Shaping a nanobody against ComFB

A valine stands exposed midway along a helix of competence protein ComFB from Syntrophomonadaceae, offering a binder a hydrophobic foothold with lysines and glutamates nearby. Our binder is a nanobody (VHH). Nothing here is measured: all structures and effects on binding are a model's predictions.

Target sequence: MEYKLCNIAEQLVWQEIDNVLEQKPDACGCDKCRADIAAYALNKVKPQYVVSRKGEVFARTQSLENSFRVGLLVAITEAVEIVTAYPRHE

Starting nanobody: QVQLVESGGGLVQAGDSLRLSCAASGLTFSNYAMGWFRQAPGREREFVASITSTGYTYYGTDSVKGRFAISRDNAKNTMYLQMNSLKPEDTAVYYCAAVDSRRLNQNDPYWGQGTQVTVSS

Computed backbone of the complex, before any changes:
Amino acid sequence: MEYKLCNIAEQLVWQEIDNVLEQKPDACGCDKCRADIAAYALNKVKPQYVVSRKGEVFARTQSLENSFRVGLLVAITEAVEIVTAYPRHE
Amino acid sequence: QVQLVESGGGLVQAGDSLRLSCAASGLTFSNYAMGWFRQAPGREREFVASITSTGYTYYGTDSVKGRFAISRDNAKNTMYLQMNSLKPEDTAVYYCAAVDSRRLNQNDPYWGQGTQVTVSS
Repeated sequence: MEYKLCNIAEQLVWQEIDNVLEQKPDACGCDKCRADIAAYALNKVKPQYVVSRKGEVFARTQSLENSFRVGLLVAITEAVEIVTAYPRHE
Repeated sequence: QVQLVESGGGLVQAGDSLRLSCAASGLTFSNYAMGWFRQAPGREREFVASITSTGYTYYGTDSVKGRFAISRDNAKNTMYLQMNSLKPEDTAVYYCAAVDSRRLNQNDPYWGQGTQVTVSS
């Protein structure tokens, strides 16, 4: 039986990043900028490490506390602001 | 001690406007990102809008985009939510939240006590 360590915050950042970019037409959505946004946001929030079996990852993300969601949304929004002002896509 | 006090809620008719305020004390307001959440009876608390310490905004659902506008006045330590074209579905308790932008990794926002908004059809 194979187990792996997962950071649920990473999955949530990727789920929300497109929603934030959709609202910001001046933001760059290229692969490098998206990665920079994700890295910035993940370095600003508390990691949410869990141990899971392959294929069982997403059910746990649905019960996250409102307090964590506040921090996550702020971190992603700040990340988009910063990367939009200082893109590194070349 | 940090305090967040919401005001501006009330009973209004569909189509009306309201402006909510969240007055903050006991913190250096310019270091905080702010947000509005709402909770209707029997539902989970729902994200409405957020604003970074530098004024960068984000809105939760398409139903509030274009109708609601979040803003902040750092000189008055106050965040606002302008709510236009109100619908009965907007009926909820509205909570303000504040997080220290320098310490987001702690995930400890401050919450207000909430203000009731009721929209009659």

Numbering runs sequentially along each chain, without an antibody scheme. That valine is target V74, met by binder A33 in CDR1 and by V99 and L104 in CDR3. CDR2 lies across target Q23, K24, T77 and E81. Each mutant is compared with the baseline, the best design so far.

Here's what T52S does to this binder: it lowers predicted affinity. This CDR2 threonine rests against target T77 and E78, whereas serine, a methyl group smaller, holds no steady contact. Hydrogen bonds from binder T57 to target K24 and from binder S101 to target E78 also go, suggesting that the methyl helps seat the loops.

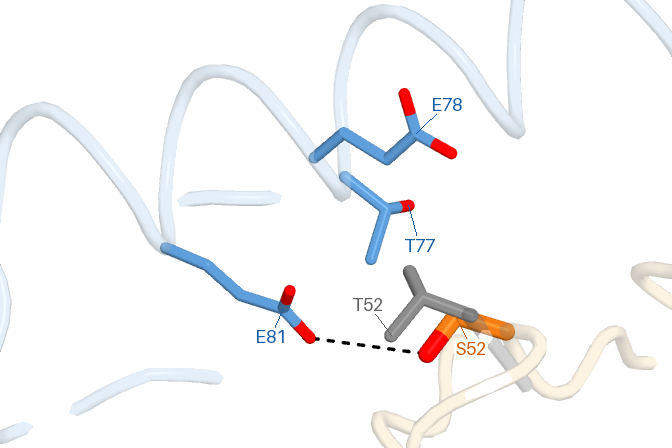
T52S near target T77, E78 and E81, with the old side chain gray, the new one orange and target residues blue. These views use one predicted model apiece and draw its polar contacts as dashes; some don't hold up in repeat predictions, and the text doesn't count them.

The binder is changed by P109Q, with no net effect on predicted binding. The CDR3 proline touches target S67 and V70. Glutamine gives up V70 but hydrogen-bonds to the backbone of S67, apparently an even trade. Proline stays.

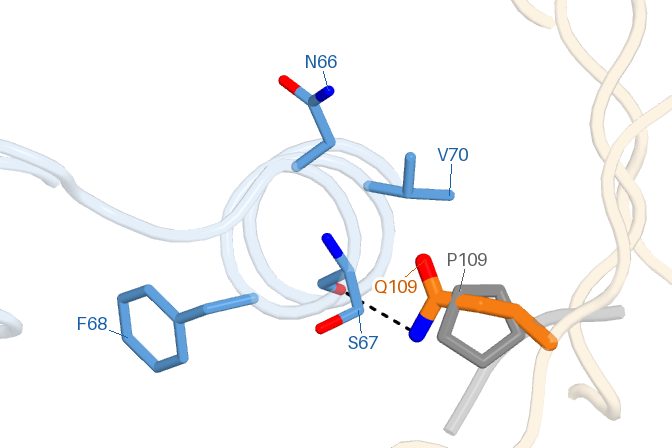
P109Q beside target N66, S67, F68 and V70.

Relative to the baseline, Y58F is predicted to bind far worse. The CDR2 tyrosine lies against target N19, V20 and Q23. With only its hydroxyl removed, the binder can no longer be placed reliably. The hydroxyl seems to matter, but there are no new contacts to tell us why.

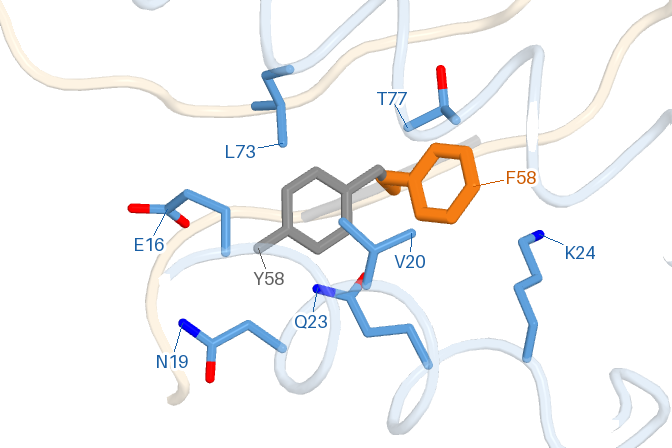
Y58F among target E16, N19, V20 and Q23.

Here's what S101Y does: it lowers computed affinity. This CDR3 position keeps its backbone hydrogen bond to target K44, but its hydrogen bond to E78 becomes simple packing. Binder T52 loses E78, and binder N105 loses its backbone bond to K44, so the bulky ring may displace its neighbors.

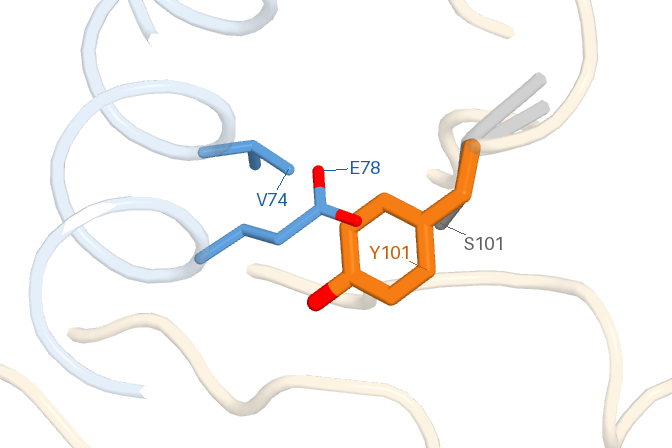
S101Y beside target V74 and E78.

With S101D, what follows for predicted binding is little change. Aspartate touches target V74 and E78 but lacks serine's hydrogen bonds and brings like charges together, while binder T57 loses a hydrogen bond to target K24. The contacts do not explain why this is tolerated. Serine stays.

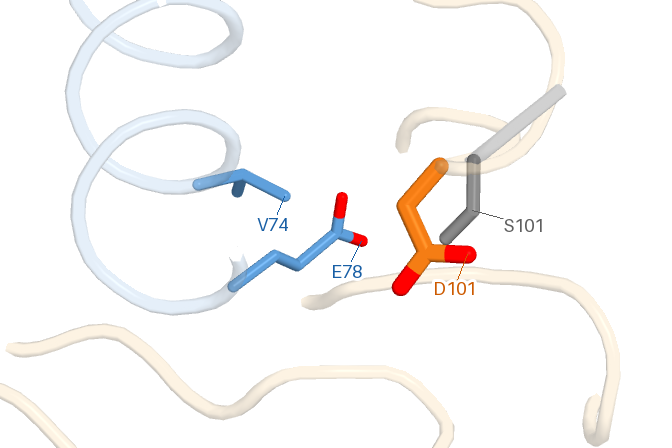
S101D beside target V74 and E78.

Against the baseline, Y59R is expected to bind far worse. This CDR2 tyrosine hydrogen-bonds to target Q23 through its backbone, and the mutant yields no trustworthy pose. Since arginine has the same backbone atoms, the ring may serve to support the loop's shape.

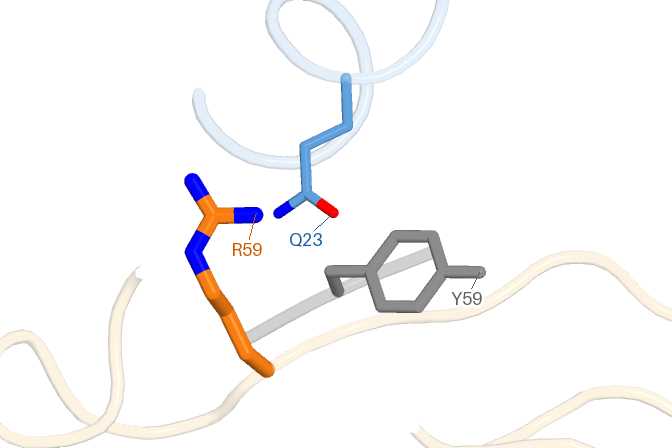
Y59R near target Q23.

The edit T54S leaves predicted affinity about where it is. Both side chains offer a hydroxyl from CDR2 to target E81, and that hydrogen bond survives. The methyl looks dispensable here, unlike at binder position 52, but with no gain threonine stays.

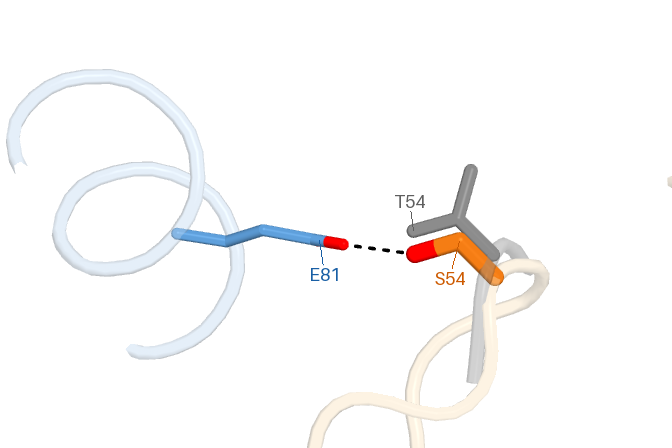
T54S facing target E81.

The binder is changed by T57F, and predicted binding suffers. In CDR2, T57 holds target K24 through both backbone and side-chain hydrogen bonds. Phenylalanine keeps only the backbone bond, having no oxygen to offer the lysine's ammonium group, which probably accounts for the loss.

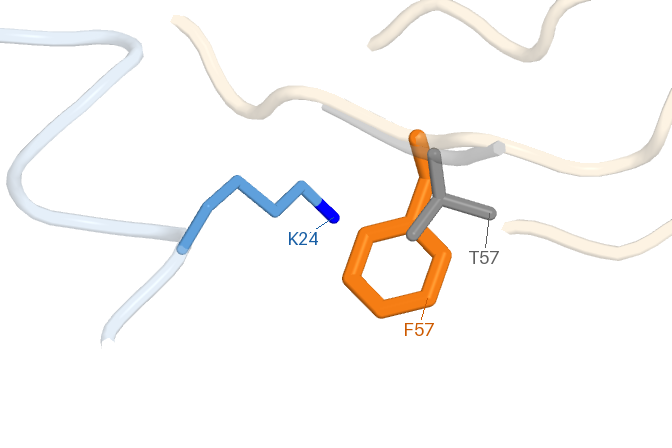
T57F facing target K24.

Relative to the baseline, T57D is predicted to bind better. The backbone bond to target K24 remains, and the side-chain hydrogen bond becomes a salt bridge. Binder Y58 also reaches target E16. Pairing opposite charges is the likely benefit, and this mutant becomes the baseline.

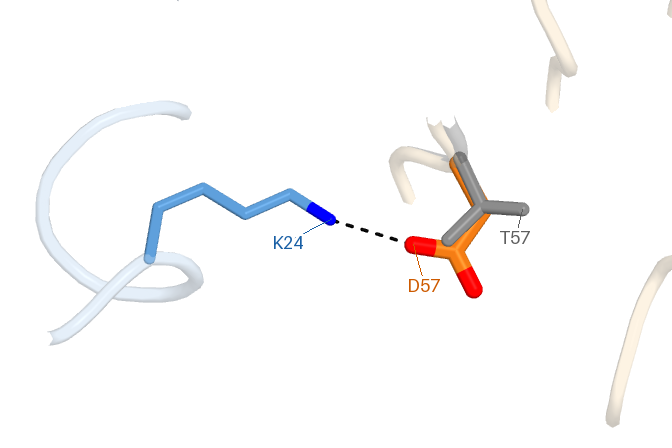
T57D facing target K24.

Here's what Y56F does: it leaves modelled affinity essentially unchanged. Either CDR2 ring fits against target K24, T77, V80 and E81, and binder Y58 gains contact with T77. The ring, more than its hydroxyl, appears to do the work at position 56. The baseline keeps tyrosine.

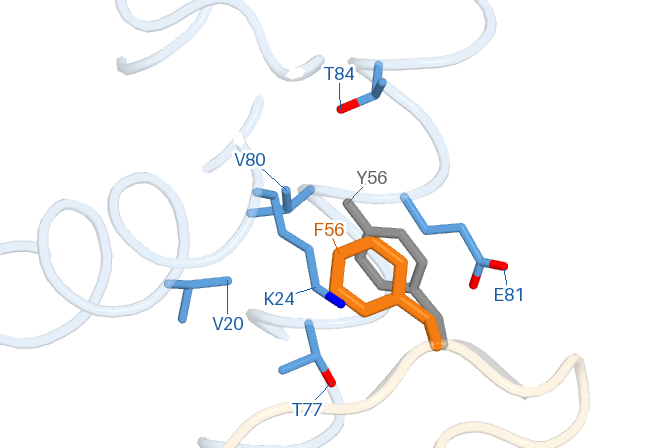
Y56F among target K24, T77, V80 and E81.

The binder is changed by P109V, and what follows is stronger predicted binding. Valine meets target S67 and V70 just as proline does. Elsewhere, binder N107 gains target F68 while binder A97 loses V70. Valine may preserve hydrophobic contact while letting CDR3 settle differently. The baseline now carries T57D/P109V.

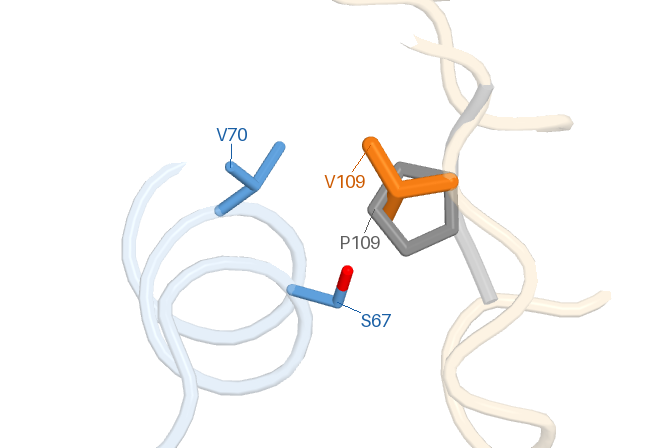
P109V beside target S67 and V70.

Compared with that baseline, T54I/Y58N/S101D/L104P is expected to bind far worse. In the baseline, binder T54, Y58 and S101 hydrogen-bond to target E81, E16 and E78 respectively, and L104 covers target K44, V74 and A75. The mutant has no dependable pose. With both CDR2 and CDR3 altered, no single edit can take the blame.

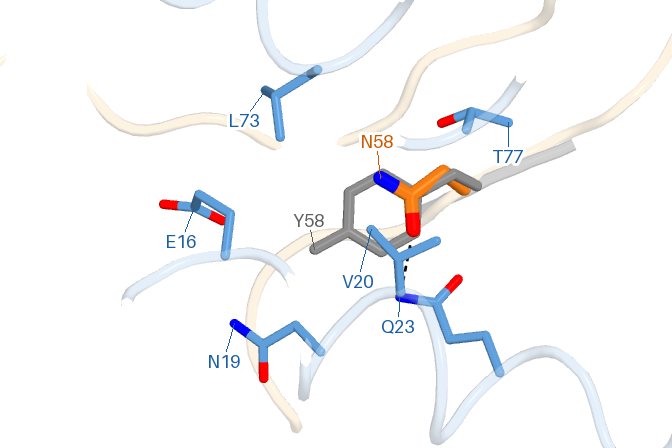
Y58N, one edit of this mutant, among target E16, N19, V20 and Q23.

Here's what A33W does: it keeps predicted affinity about the same. Alanine touches only target V74, while tryptophan extends from CDR1 to V70 and L73 as well and hydrogen-bonds to T77. Other contacts rearrange, and the losses may offset the gains: binder Y56 leaves T77, V99 leaves V70, and N105 loses its backbone bond to target K44. Alanine stays.

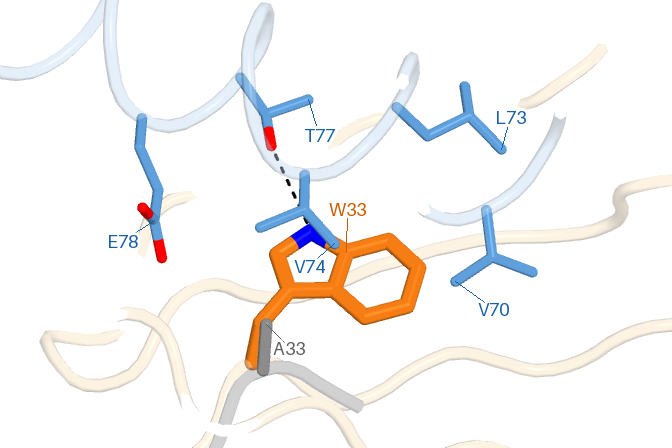
A33W against target V70, L73, V74 and T77.

With L104F, what follows is weaker predicted binding. Leucine sits against target K44, V74 and A75, whereas phenylalanine touches K44 and G71. Binder S101 loses its bond to target E78, and binder N105 lets go of target K44 and V45. In this version of CDR3, the ring seems to fit only at its neighbors' expense.

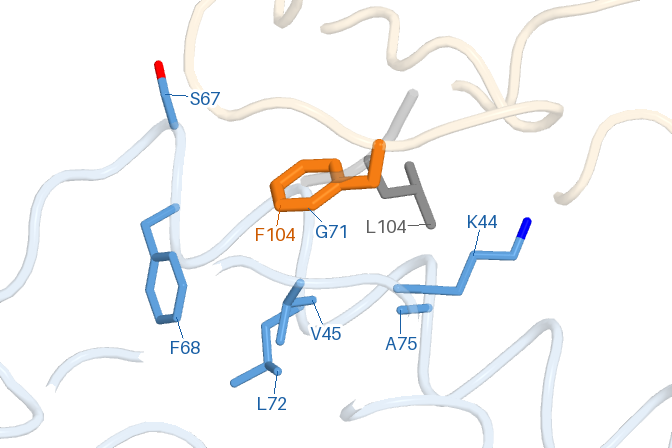
L104F near target K44, V45, G71 and A75.

Relative to the baseline, A33W/Y56F/D57T/N105P is predicted to bind better. W33 adds target V70 and a hydrogen bond to T77, and F56 adds target V20. T57 returns from a salt bridge to a hydrogen bond with target K24. In CDR3, P105 gives up the backbone bond to target K44 and lies against V45 and K46.

Binder F37 and Y58 gain contacts too, while R45, T52 and V99 lose some. A33W and Y56F are each neutral alone, and D57T undoes an earlier gain, so the benefit may come from proline or from the combination; N105P is never tested by itself. All these edits pass into the baseline, alongside V109.

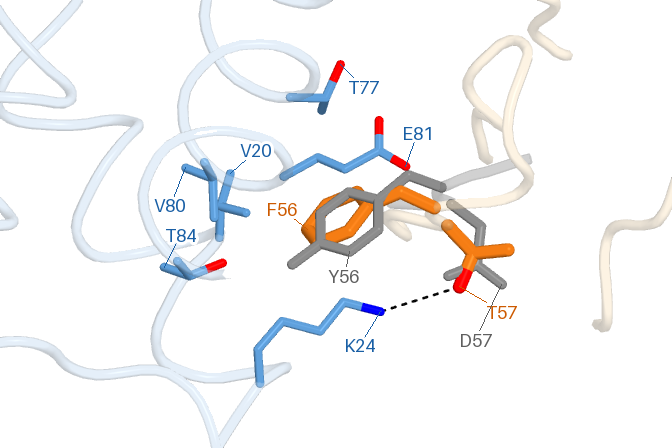
Y56F and D57T, part of this mutant, near target V20, K24, T77, V80 and E81.

Here's what W33A/F56Y/V99A/P105N does: it sharply lowers predicted affinity. Position 33 loses target V70 and T77, and position 56 loses target V20. A99 falls short of target V74, which binder L104 also leaves. Backbone bonds to target K44 return but evidently do not compensate. Uncovering the hydrophobic helix is a plausible cause, though V99A cannot be separated from the reversions.

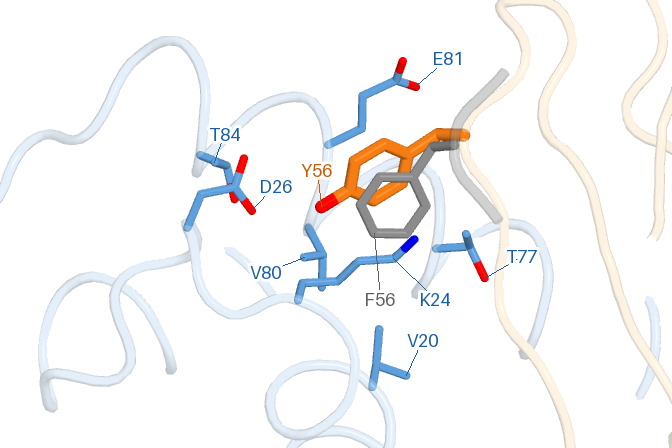
F56Y, one edit of this mutant, among target V20, K24, T77, V80 and E81.

The current baseline is changed by L104F, with no net effect on computed binding. This time phenylalanine keeps target K44, V74 and A75 and adds G71, while binder P105 shifts from target V45 to K44. The same edit can thus fare differently as its surroundings change, perhaps according to whether V74 and A75 stay covered. Leucine is retained.

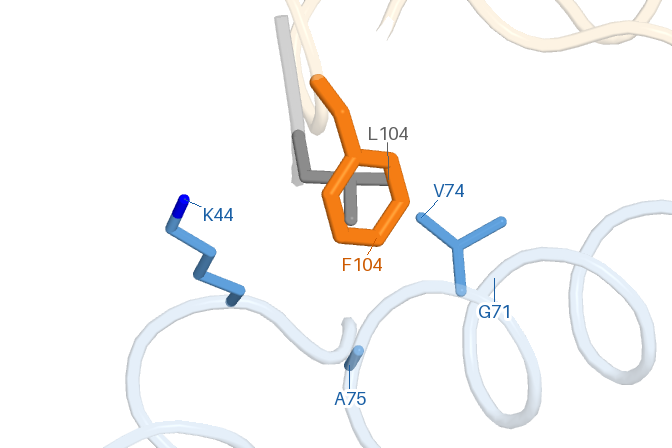
L104F near target K44, G71, V74 and A75.

Against the baseline, S50Y/T54S/Y58F/L104K is expected to bind far worse. In CDR2, S50 only grazes target T77, whereas Y50 hydrogen-bonds to it and touches L73, but binder W33 and T52 lose their hold on T77. S54 keeps its bond to target E81. F58 loses target E16, L73 and T77, and K104 finds no stable contact, plausibly because its charge suits neither the hydrophobic patch nor target K44. Several edits could share the blame.

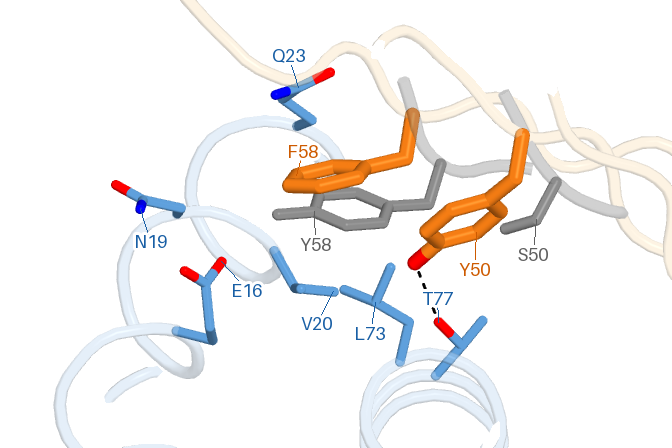
Y58F and S50Y, part of this mutant, near target E16, V20, L73 and T77.

Here's what F56H does: it lowers predicted affinity. Phenylalanine spans target V20, K24, T77, V80 and E81, while histidine retains only E81. Next door, binder T57 loses its hydrogen bonds to K24. Since tyrosine and phenylalanine both serve here, the site seems to prefer a larger, more hydrophobic ring than histidine's.

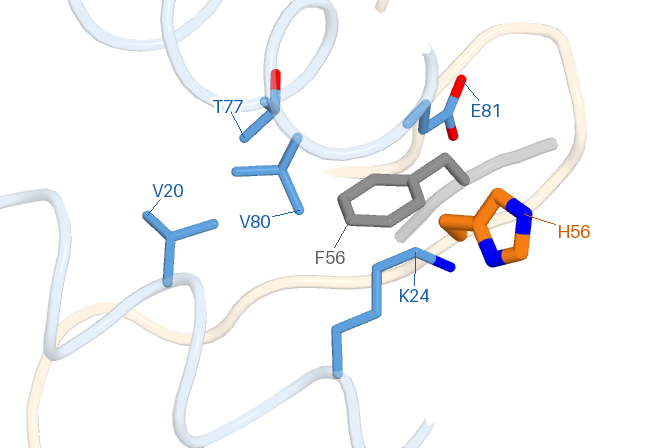
F56H among target V20, K24, T77, V80 and E81.

The best design overall carries A33W/Y56F/N105P/P109V. It is predicted to bind far better than the starting nanobody, and its interface is modelled with confidence.

Final sequence: QVQLVESGGGLVQAGDSLRLSCAASGLTFSNYWMGWFRQAPGREREFVASITSTGFTYYGTDSVKGRFAISRDNAKNTMYLQMNSLKPEDTAVYYCAAVDSRRLPQNDVYWGQGTQVTVSS

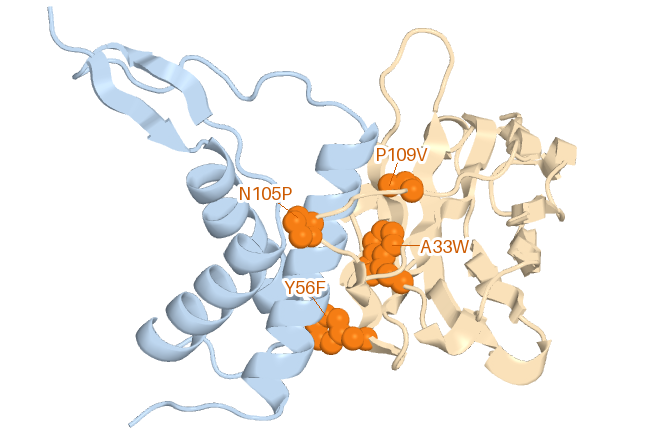
The final complex, with the target pale blue, the binder pale orange and side chains that differ from the start as orange spheres.

The predictions favor a binder that covers target V70, L73, V74 and A75 with hydrophobic side chains. Binder W33, V99, L104 and V109 do this with help from framework F37, F47 and W111, while P105 meets the target loop at V45 and K46. Valine at 109 helps as a single edit, whereas W33, F56 and P105 show a benefit only within a combination.

In CDR2, the predictions favor threonine at 52, a small hydroxyl side chain at 54 for target E81, and phenylalanine or tyrosine at 56. Position 57 does best with aspartate or threonine to partner target K24. Tyrosines belong at 58 and 59, where single replacements bring the largest predicted losses. The substitutions to avoid are histidine at 56 and bulky rings at 57 or 101. At 104, leucine is the safest choice: phenylalanine is neutral at best, and lysine and proline appear only in combinations predicted to bind far worse.